# Side-chain replacements in an antibody Fv modelled against a plant invertase/pectin methylesterase inhibitor

The target is a Trifolieae invertase/pectin methylesterase inhibitor, or possibly one domain of it: MVSDILQNATNTLNYIQVLVSQTKDLQLQRKLSICAETYIPLVKTVLPQAIDSINQKKYGLAAYSMVYIGKEIDSCNKQFSSSPLGDRTSFLHKLLDIAAAILKQLISG

The starting binder is an antibody Fv: VH: EVQLQQSGAELVRPGALVKLSCKASGFIFTEHFMHWVKQRPEQGLEWIGWIPVFSGSAIYDPRFRGKASITADTSSNTAYLQLSSLTSEDAAVYYCATPKVEYFFRISYWGQGTTLTVSA VL: DIQMTQSPSSLFASLGGKVTITCKASQDINKILAWFQHKPGKGPRLLIHYTSLLAPGIPSRFSGSGSGRDYSFSISNLEPEDIATYYCLQYYKGPTFGGGTKLEIK

Predicted structure:
């Protein structure tokens, strides 16, 4: 589950960076750059640390991370009236919600 | 309007313990992260740690583990920094700070600072 | 732990001139770097995030660039209100500041 989240976040980051390199609209390029700023630490640091937390059975930390990551990707998407990322953001958020729910169940039982 | 109001200056003795406060207003406190930063004139700014207010669990820079304790009280919208076993190295100005929720580590709003003096 | 080496530690410059400050990270920080202005008696002010993006309300005479481990920050058309200490901050991992650069205008 969380490995799939990392793969999807990585694919989304790669797509964002392609769009940044291709766009000539400076306003759109700035908004996409803010999205890259958001996703880079999530992909390179936060999600790998969450996977490590799960491997150590620290399910509370991992569940918290999923909720937090969801808020971060929403902040990227809020910049657009019609997101150039399509359904990638909503799909990733749904994966994060499912992962958080599963991890919370592992804490309680 | 985001406001962070810090407690007044402190004069303490070596080996003592002190608790600094930072009262937040103008935003939903439980949706935010509160950072603490140490500033010494010749050493510049040092990040101490942060607390995601809704989790109640602080994370620290390794250099401040065992020295600093960060907590938050949601009933009073106040974050706290507790410093223990004070030495002259702890004499500094301490800032609380917060990003907006959408800007994770982009620390955009700062308190006025609290001066801590440790008497020799 | 990511160390930030900021230089120079102090600068003197003339009104209307230009200054450049650099920060070098101990490892690749993927452009996850901010620049702050700090004046006595006030909290620091965010100027630039993600290496080159101006924070809201910050004039374009402030600029930033860099990648990998090497980053620079410039102020053009210096004004008296630019007298301050400037800091870089990496926020790729547990945040760390550069040592600061004190700017004086004479």
């Amino acid at each position: 589950m969380v490995s799939d989240i990392l793969q999807n976040a990585t694919n989304t980051l790669n797509y964002i960076q392609v769009l940044v390199s291709q766009t000539k609209d400076l306003q759109l390029q700035r908004k996409l750059s803010i999205c890259a700023e958001t996703y880079i630490p999530l992909v390179k640091t936060v999600l790998p640390q969450a996977i490590d937390s799960i491997n150590q059975k620290k399910y509370g930390l991992a569940a918290y991370s999923m909720v937090y990551i969801g808020k971060e990707i929403d902040s990227c998407n809020k910049q657009f009236s019609s997101s150039p990322l399509g359904d990638r953001t909503s799909f990733l958020h749904k994966l994060l919600d499912i992962a958080a729910a599963i991890l919370k169940q592992l804490i309680s039982g | 309007e985001v406001q962070l109001q810090q407690s007044g200056a402190e004069l303490v003795r070596p080996g003592a313990l002190v608790k600094l406060s930072c009262k937040a207003s103008g935003f939903i406190f439980t949706e935010h992260f509160m950072h603490w930063v140490k500033q010494r004139p010749e050493q510049g700014l040092e990040w101490i740690g942060w607390i995601p207010v809704f989790s109640g669990s602080a994370i620290y820079d390794p250099r401040f583990r065992g020295k600093a304790s960060i907590t938050a009280d949601t009933s009073s919208n106040t974050a706290y920094l507790q410093l223990s076993s004070l030495t002259s190295e702890d004499a500094a100005v301490y800032y609380c700070a917060t990003p907006k929720v959408e800007y994770f580590f982009r620390i955009s709003y700062w308190g006025q600072g609290t001066t801590l003096t440790v008497s020799a | 732990d990511i160390q930030m080496t900021q230089s120079p530690s102090s600068l003197f410059a003339s009104l209307g001139g230009k200054v450049t400050i650099t920060c070098k990270a101990s490892q690749d920080i993927n452009k996850i770097l901010a620049w702050f202005q700090h004046k006595p008696g006030k909290g620091p002010r965010l100027l630039i995030h993600y290496t080159s993006l101006l924070a809201p309300g910050i004039p374009s005479r402030f600029s930033g660039s860099g990648s990998g481990r090497d980053y620079s920050f410039s102020i053009s058309n210096l004004e008296p209100e630019d007298i301050a200490t400037y800091y870089c901050l990496q926020y790729y991992k547990g945040p760390t500041f550069g040592g600061g650069t004190k700017l004086e205008i004479k």

Binder residues are marked HC (heavy chain) or LC (light chain), and numbering is sequential along each chain. All structures and outcomes are computed, not measured, with binding changes reflecting how a prediction rates each variant's interface.

The site is helical. Initially, the LC covers target Ser33 to Lys44, with LC His49 and Tyr91 hydrogen-bonding to target Glu37, while the HC meets target Tyr64, Tyr68, Glu72 and Ser75. Each trial modifies the template, meaning the best design so far.

## Trial 1: LC Y50E

LC Tyr50, in CDR-L2, lies against target Ser33, Ala36, Glu37 and Ile40. With glutamate here, predicted affinity decreases sharply. The variant cannot be placed reliably, probably because a broad ring is lost and an acid arrives beside target Glu37.

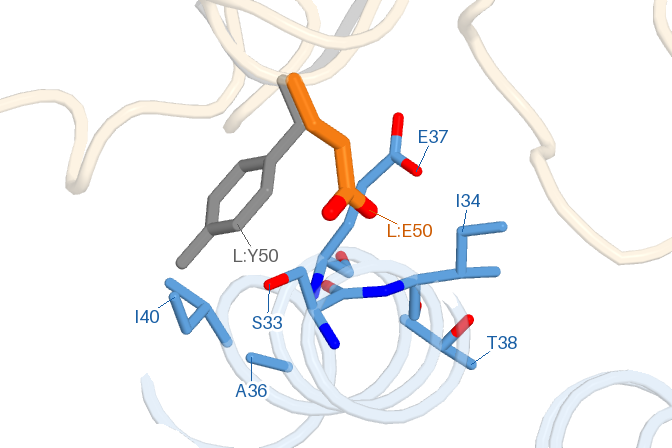
LC Y50E is overlaid on the template pose near target Ala36, Glu37 and Ile40, with the old side chain gray, the new one orange and target residues blue. The close-ups each come from a single predicted structure, whose polar contacts are dashed; only those that persist from model to model count as bonds in the text.

## Trial 2: LC Y50D

Aspartate replaces the same tyrosine over target Ser33, Ala36, Glu37 and Ile40. The variant greatly underperforms in silico. Its binding mode is uncertain, and the shorter acid presumably shares glutamate's drawbacks.

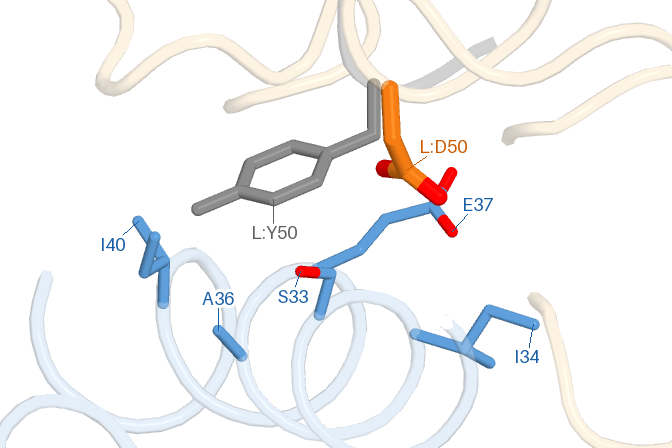
LC Y50D is overlaid on the template pose near target Ser33, Glu37 and Ile40.

## Trial 3: HC E31R and LC L53F

HC Glu31 (CDR-H1) has no persistent target contact, while LC Leu53 (CDR-L2) touches target Ser33 and Ile34. Replacing both causes a large decrease in predicted affinity. No dependable arrangement emerges, and the charge reversal cannot be separated from the added bulk.

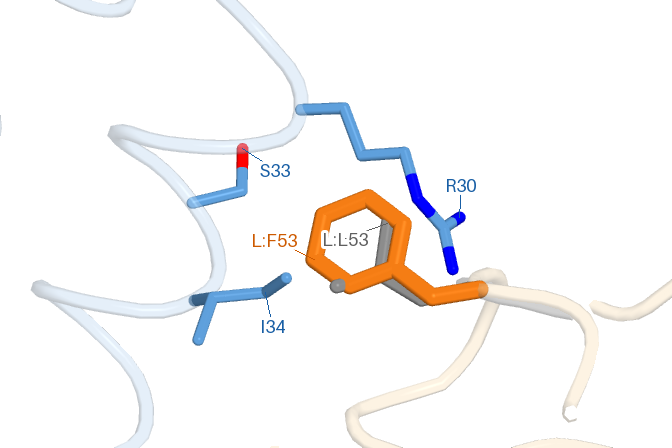
LC L53F is overlaid on the template pose near target Arg30, Ser33 and Ile34.

## Trial 4: LC N30I and LC Y50K

LC Asn30 (CDR-L1) touches target Ile40, as does LC Tyr50 within its wider patch. The double replacement underperforms badly in silico, with no trustworthy placement. Lysine could in principle pair with target Glu37, but any such benefit seems insufficient to offset the lost ring or the accompanying isoleucine.

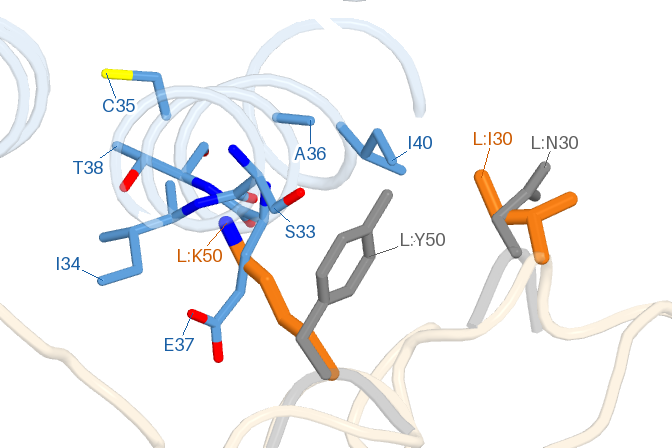
LC Y50K and N30I are overlaid on the template pose near target Ala36, Glu37 and Ile40.

## Trial 5: LC Y50M

Methionine, uncharged and flexible, replaces LC Tyr50 against target Ser33, Ala36, Glu37 and Ile40. Predicted affinity decreases steeply, and the complex is poorly defined. Charge therefore cannot explain every loss here; tyrosine's particular shape and hydroxyl probably matter.

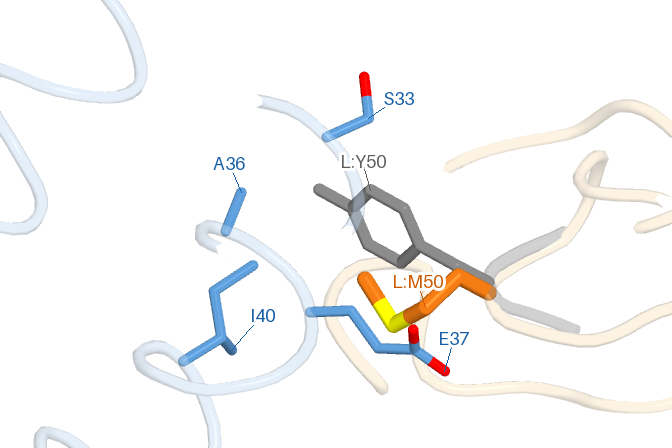
LC Y50M is overlaid on the template pose near target Ser33, Ala36, Glu37 and Ile40.

## Trial 6: HC F104Y

HC Phe104 (CDR-H3) rests against target Tyr68 and Glu72, with a backbone hydrogen bond to the latter. Adding a hydroxyl makes the design underperform in silico by a wide margin. No reliable structure shows why, although the longer side chain may not fit this arrangement.

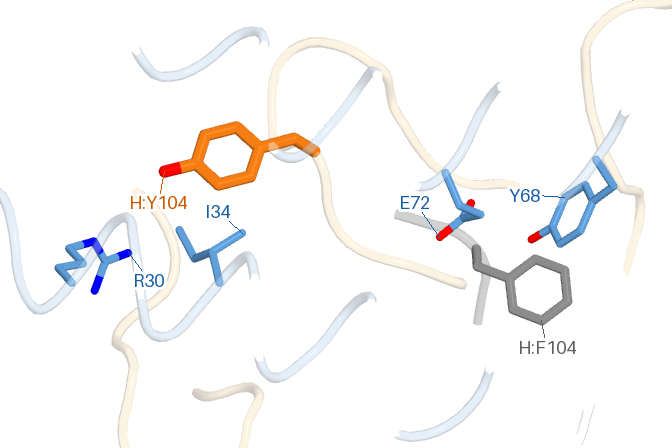
HC F104Y is overlaid on the template pose near target Tyr68 and Glu72.

## Trial 7: LC N30R and LC I32F

In CDR-L1, LC Asn30 touches target Ile40, and LC Ile32 meets target Glu37, Ile40 and Pro41. The pair of replacements outperforms the template in silico and is carried forward.

The binder shifts. LC Arg30 hydrogen-bonds to target Asn14 and Gln17, also engaging Gln17 through its backbone, and LC Phe32 covers target Gln17, Ala36, Glu37 and Ile40. LC Tyr50 gains a hydrogen bond to target Gln17, and HC Trp50 reaches target Thr45. HC Phe104 moves from target Tyr68 to Pro41, while HC Ser55 leaves target Tyr64. A long hydrogen-bond donor and a broad ring plausibly suit this mixed polar and nonpolar surface, but neither can be credited alone.

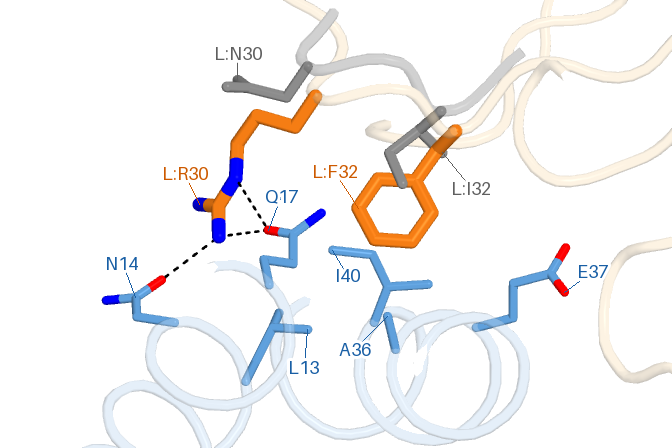
LC N30R and I32F are shown near target Asn14, Gln17, Glu37 and Ile40, with the old binder overlaid on the new pose.

## Trial 8: LC Y92E

LC Tyr92 (CDR-L3) lies against target Ile40 and Lys44 and hydrogen-bonds to the lysine. Glutamate decreases predicted affinity.

LC Glu92 forms a salt bridge with target Lys44 but gives up the packing. LC Arg30 loses a hydrogen bond to target Gln17 and approaches the like-charged Lys44, while HC Phe104 leaves target Pro41. These losses apparently outweigh both the ion pair and a new contact between HC Tyr103 and target Ser75.

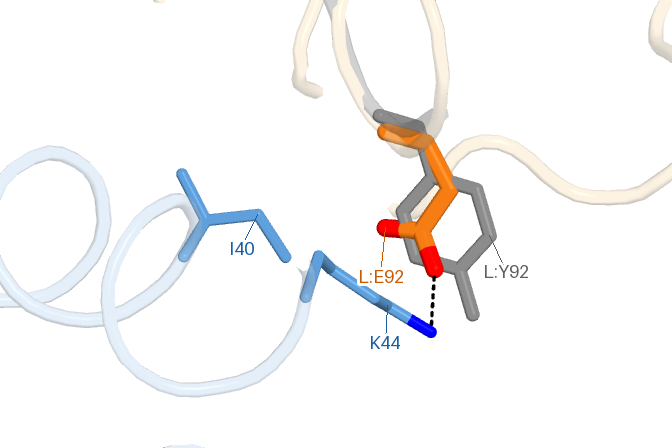
LC Y92E is shown beside target Ile40 and Lys44.

## Trial 9: HC F105L and LC F32D

HC Phe105 (CDR-H3) touches target Pro41, and LC Phe32 spans target Gln17, Ala36, Glu37 and Ile40. A steep decrease in predicted affinity follows their replacement. The binder has no convincing position. Removing two rings and adding an acid near target Glu37 could each contribute.

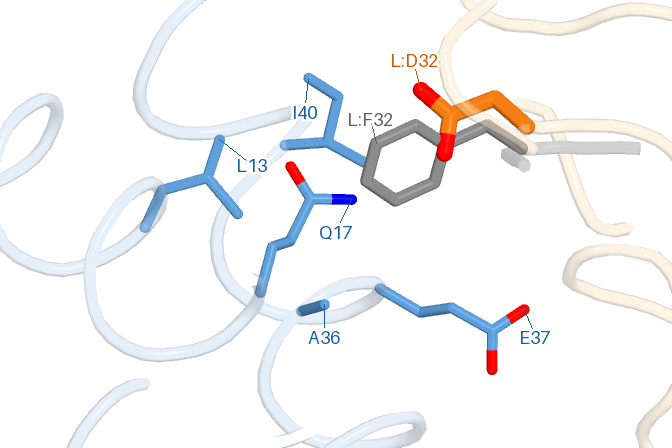
LC F32D is overlaid on the template pose near target Gln17, Glu37 and Ile40.

## Trial 10: LC R30N and LC Y91V

LC Arg30 hydrogen-bonds to target Asn14 and Gln17, while LC Tyr91 (CDR-L3) both packs and hydrogen-bonds with target Glu37. This variant strongly underperforms in silico. LC Asn30 retains only the backbone bond to target Gln17, and LC Val91 merely grazes target Ile40. Both shorter side chains seem unable to reach the former partners.

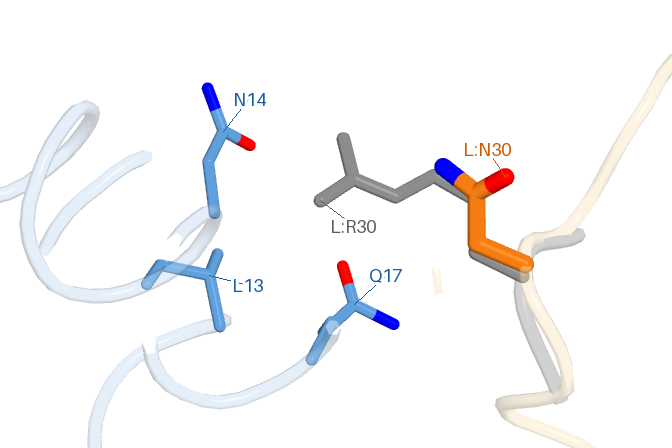
LC R30N is shown beside target Leu13, Asn14 and Gln17.

## Trial 11: HC E31L and HC F54I

HC Glu31 skims target Tyr64, Tyr68 and Lys71, whereas HC Phe54 (CDR-H2) sits against target Tyr64, Ser65 and Tyr68. Predicted affinity decreases greatly. HC Leu31 packs against target Tyr68, but HC Ile54 only brushes target Gln49 and Leu61, and LC Tyr50 loses target Ala36. Lost aromatic packing is a likely cause, though removing the acid near target Lys71 may also count.

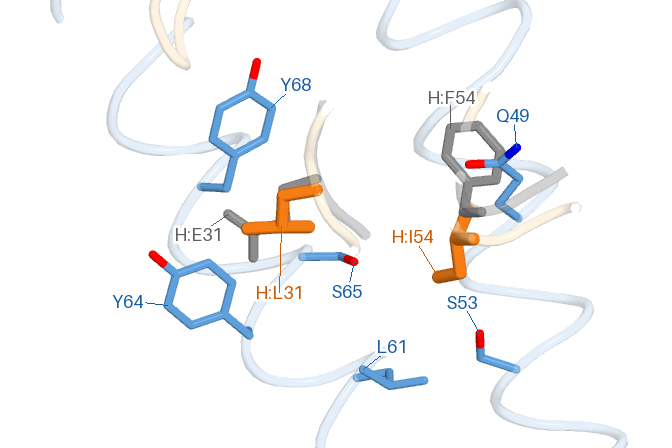
HC F54I and E31L are shown near target Tyr64, Ser65 and Tyr68, with the old binder overlaid on the new pose.

## Trial 12: LC R30N and LC Y50W

Both LC Arg30 and LC Tyr50 hydrogen-bond to target Gln17; the arginine also reaches target Asn14, and the tyrosine covers target Ser33, Ala36 and Glu37. In silico, the variant underperforms severely.

LC Trp50 meets target Val20, Ser33 and Glu37, but neither new residue hydrogen-bonds to Gln17, and LC Phe32 loses target Glu37. HC Tyr103 and Phe105 gain contacts with target Ile34 and Ile40, respectively. The extra packing apparently cannot replace the polar network.

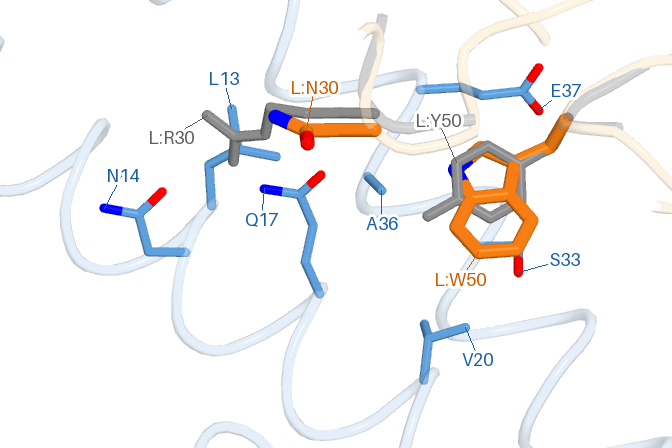
LC Y50W and R30N are shown near target Gln17, Val20, Ser33 and Glu37.

## Trial 13: HC R106L

HC Arg106 (CDR-H3) lies against target Glu37. Leucine here brings a large decrease in predicted affinity and leaves the docking unresolved. A positive charge is probably valuable on this acidic part of the target.

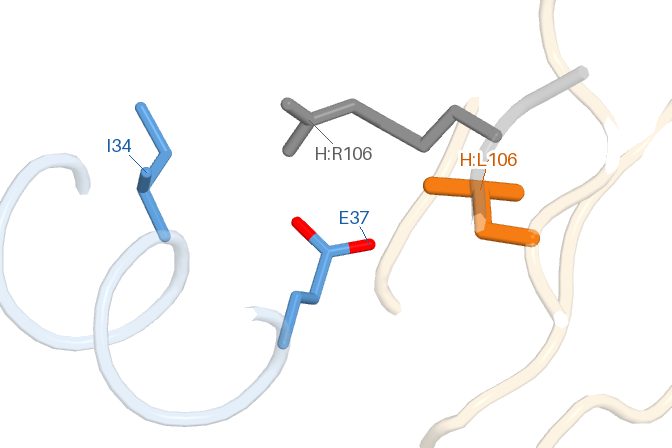
HC R106L is overlaid on the template pose near target Ile34 and Glu37.

## Trial 14: HC Y103F and LC L54M

HC Tyr103 (CDR-H3) has no consistent target contact, and LC Leu54 (CDR-L2) just grazes target Arg30. Predicted affinity is essentially unchanged, and the template is kept. Neither new side chain engages the target steadily, consistent with conservative changes at the periphery.

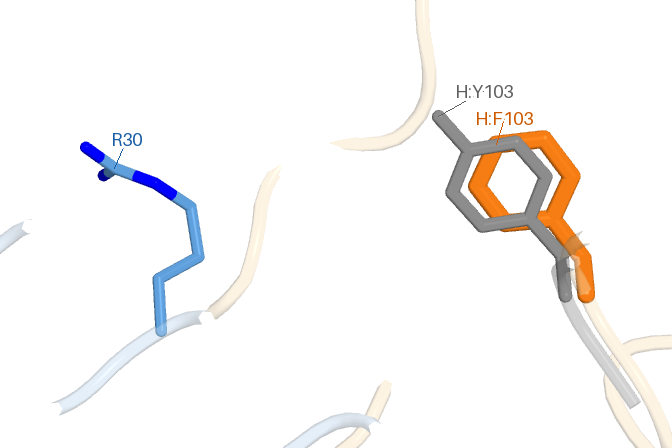
HC Y103F is shown with target Arg30.

## Trial 15: HC Y103Q

Glutamine replaces HC Tyr103, which lacks a lasting partner on the target. Predicted affinity increases, and the variant becomes the template.

HC Gln103 makes no persistent contact either. However, HC Pro52 now touches target Gln49, and HC Phe104 moves from target Pro41 to Ile34. Direct contacts at the replaced position do not explain the gain, which may arise from a change in loop conformation.

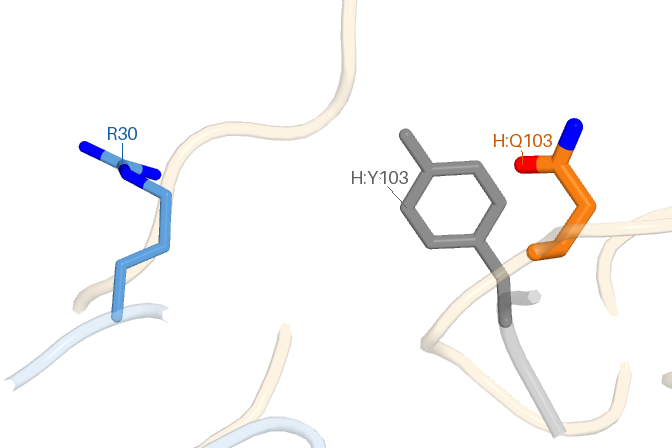
HC Y103Q is shown with target Arg30.

## Trial 16: HC R106E and LC Y91D

HC Arg106 now forms a salt bridge with target Glu72, and LC Tyr91 packs and hydrogen-bonds with target Glu37. The doubly acidic variant underperforms heavily in silico. No credible complex is obtained, plausibly because each replacement removes a favorable interaction and sets an acid against a target glutamate.

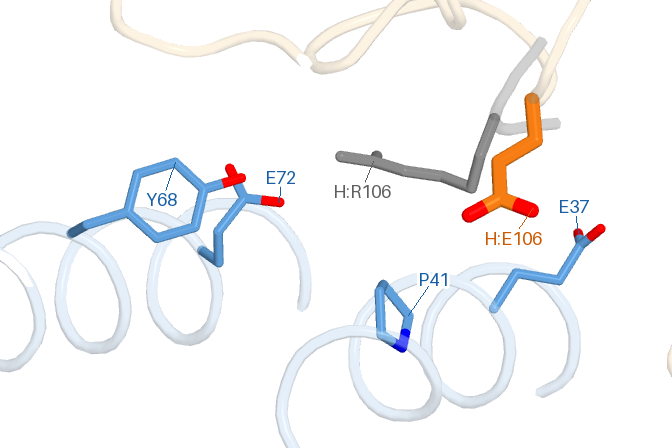
HC R106E is overlaid on the template pose near target Glu37, Tyr68 and Glu72.

## Trial 17: HC F104S and LC L53N

HC Phe104 touches target Ile34, and LC Leu53 touches target Arg30. The variant performs about like the template in silico and is not adopted. HC Ser104 hydrogen-bonds to target Glu72, LC Asn53 lightly contacts target Arg30 and Ser33, and HC Pro52 loses target Gln49. The new bond may offset the lost packing.

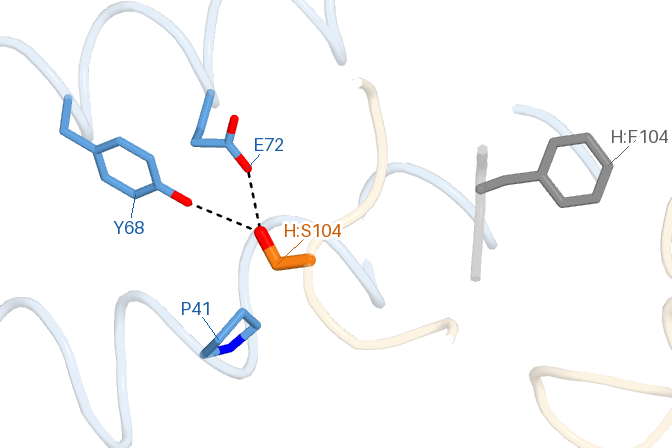
HC F104S is shown near target Pro41, Tyr68 and Glu72, with the old binder overlaid on the new pose.

## The resulting design

The best design, from trial 15, carries LC N30R, LC I32F and HC Y103Q: VH: EVQLQQSGAELVRPGALVKLSCKASGFIFTEHFMHWVKQRPEQGLEWIGWIPVFSGSAIYDPRFRGKASITADTSSNTAYLQLSSLTSEDAAVYYCATPKVEQFFRISYWGQGTTLTVSA VL: DIQMTQSPSSLFASLGGKVTITCKASQDIRKFLAWFQHKPGKGPRLLIHYTSLLAPGIPSRFSGSGSGRDYSFSISNLEPEDIATYYCLQYYKGPTFGGGTKLEIK

It greatly outperforms the starting Fv in silico, and its interface is predicted with confidence.

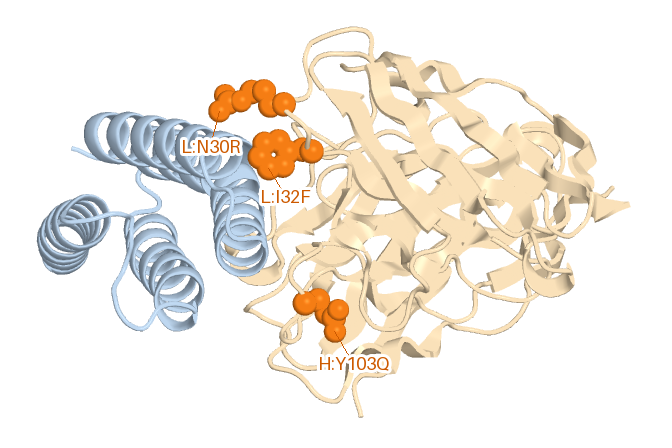
The whole final complex is shown with the target pale blue, the binder pale orange and side chains differing from the start as orange spheres.

## What the predictions favor at this site

The predictions favor aromatic cover over target Ala36, Glu37 and Ile40, ringed by hydrogen bonds. LC Phe32 and Tyr50 supply the cover, LC His49 and Tyr91 bond to target Glu37, and LC Arg30 and Tyr50 engage target Gln17. LC Tyr92 serves target Ile40 and Lys44 better than an acid does.

On the HC, Phe33 and Phe54 lie against target Tyr68, while Arg106 and Glu31 pair with target Glu72 and Lys71, respectively. Glutamine is preferred to tyrosine at HC position 103, apparently indirectly. Evidence for LC positions 30, 32 and 91 and HC positions 31 and 54 comes only from paired replacements, while HC Phe33 and LC His49 are untested.

The predictions disfavor acids facing target Glu37 or Glu72, every tested alternative to LC Tyr50, loss of HC Arg106, and shorter side chains that abandon the hydrogen bonds to target Gln17 and Glu37.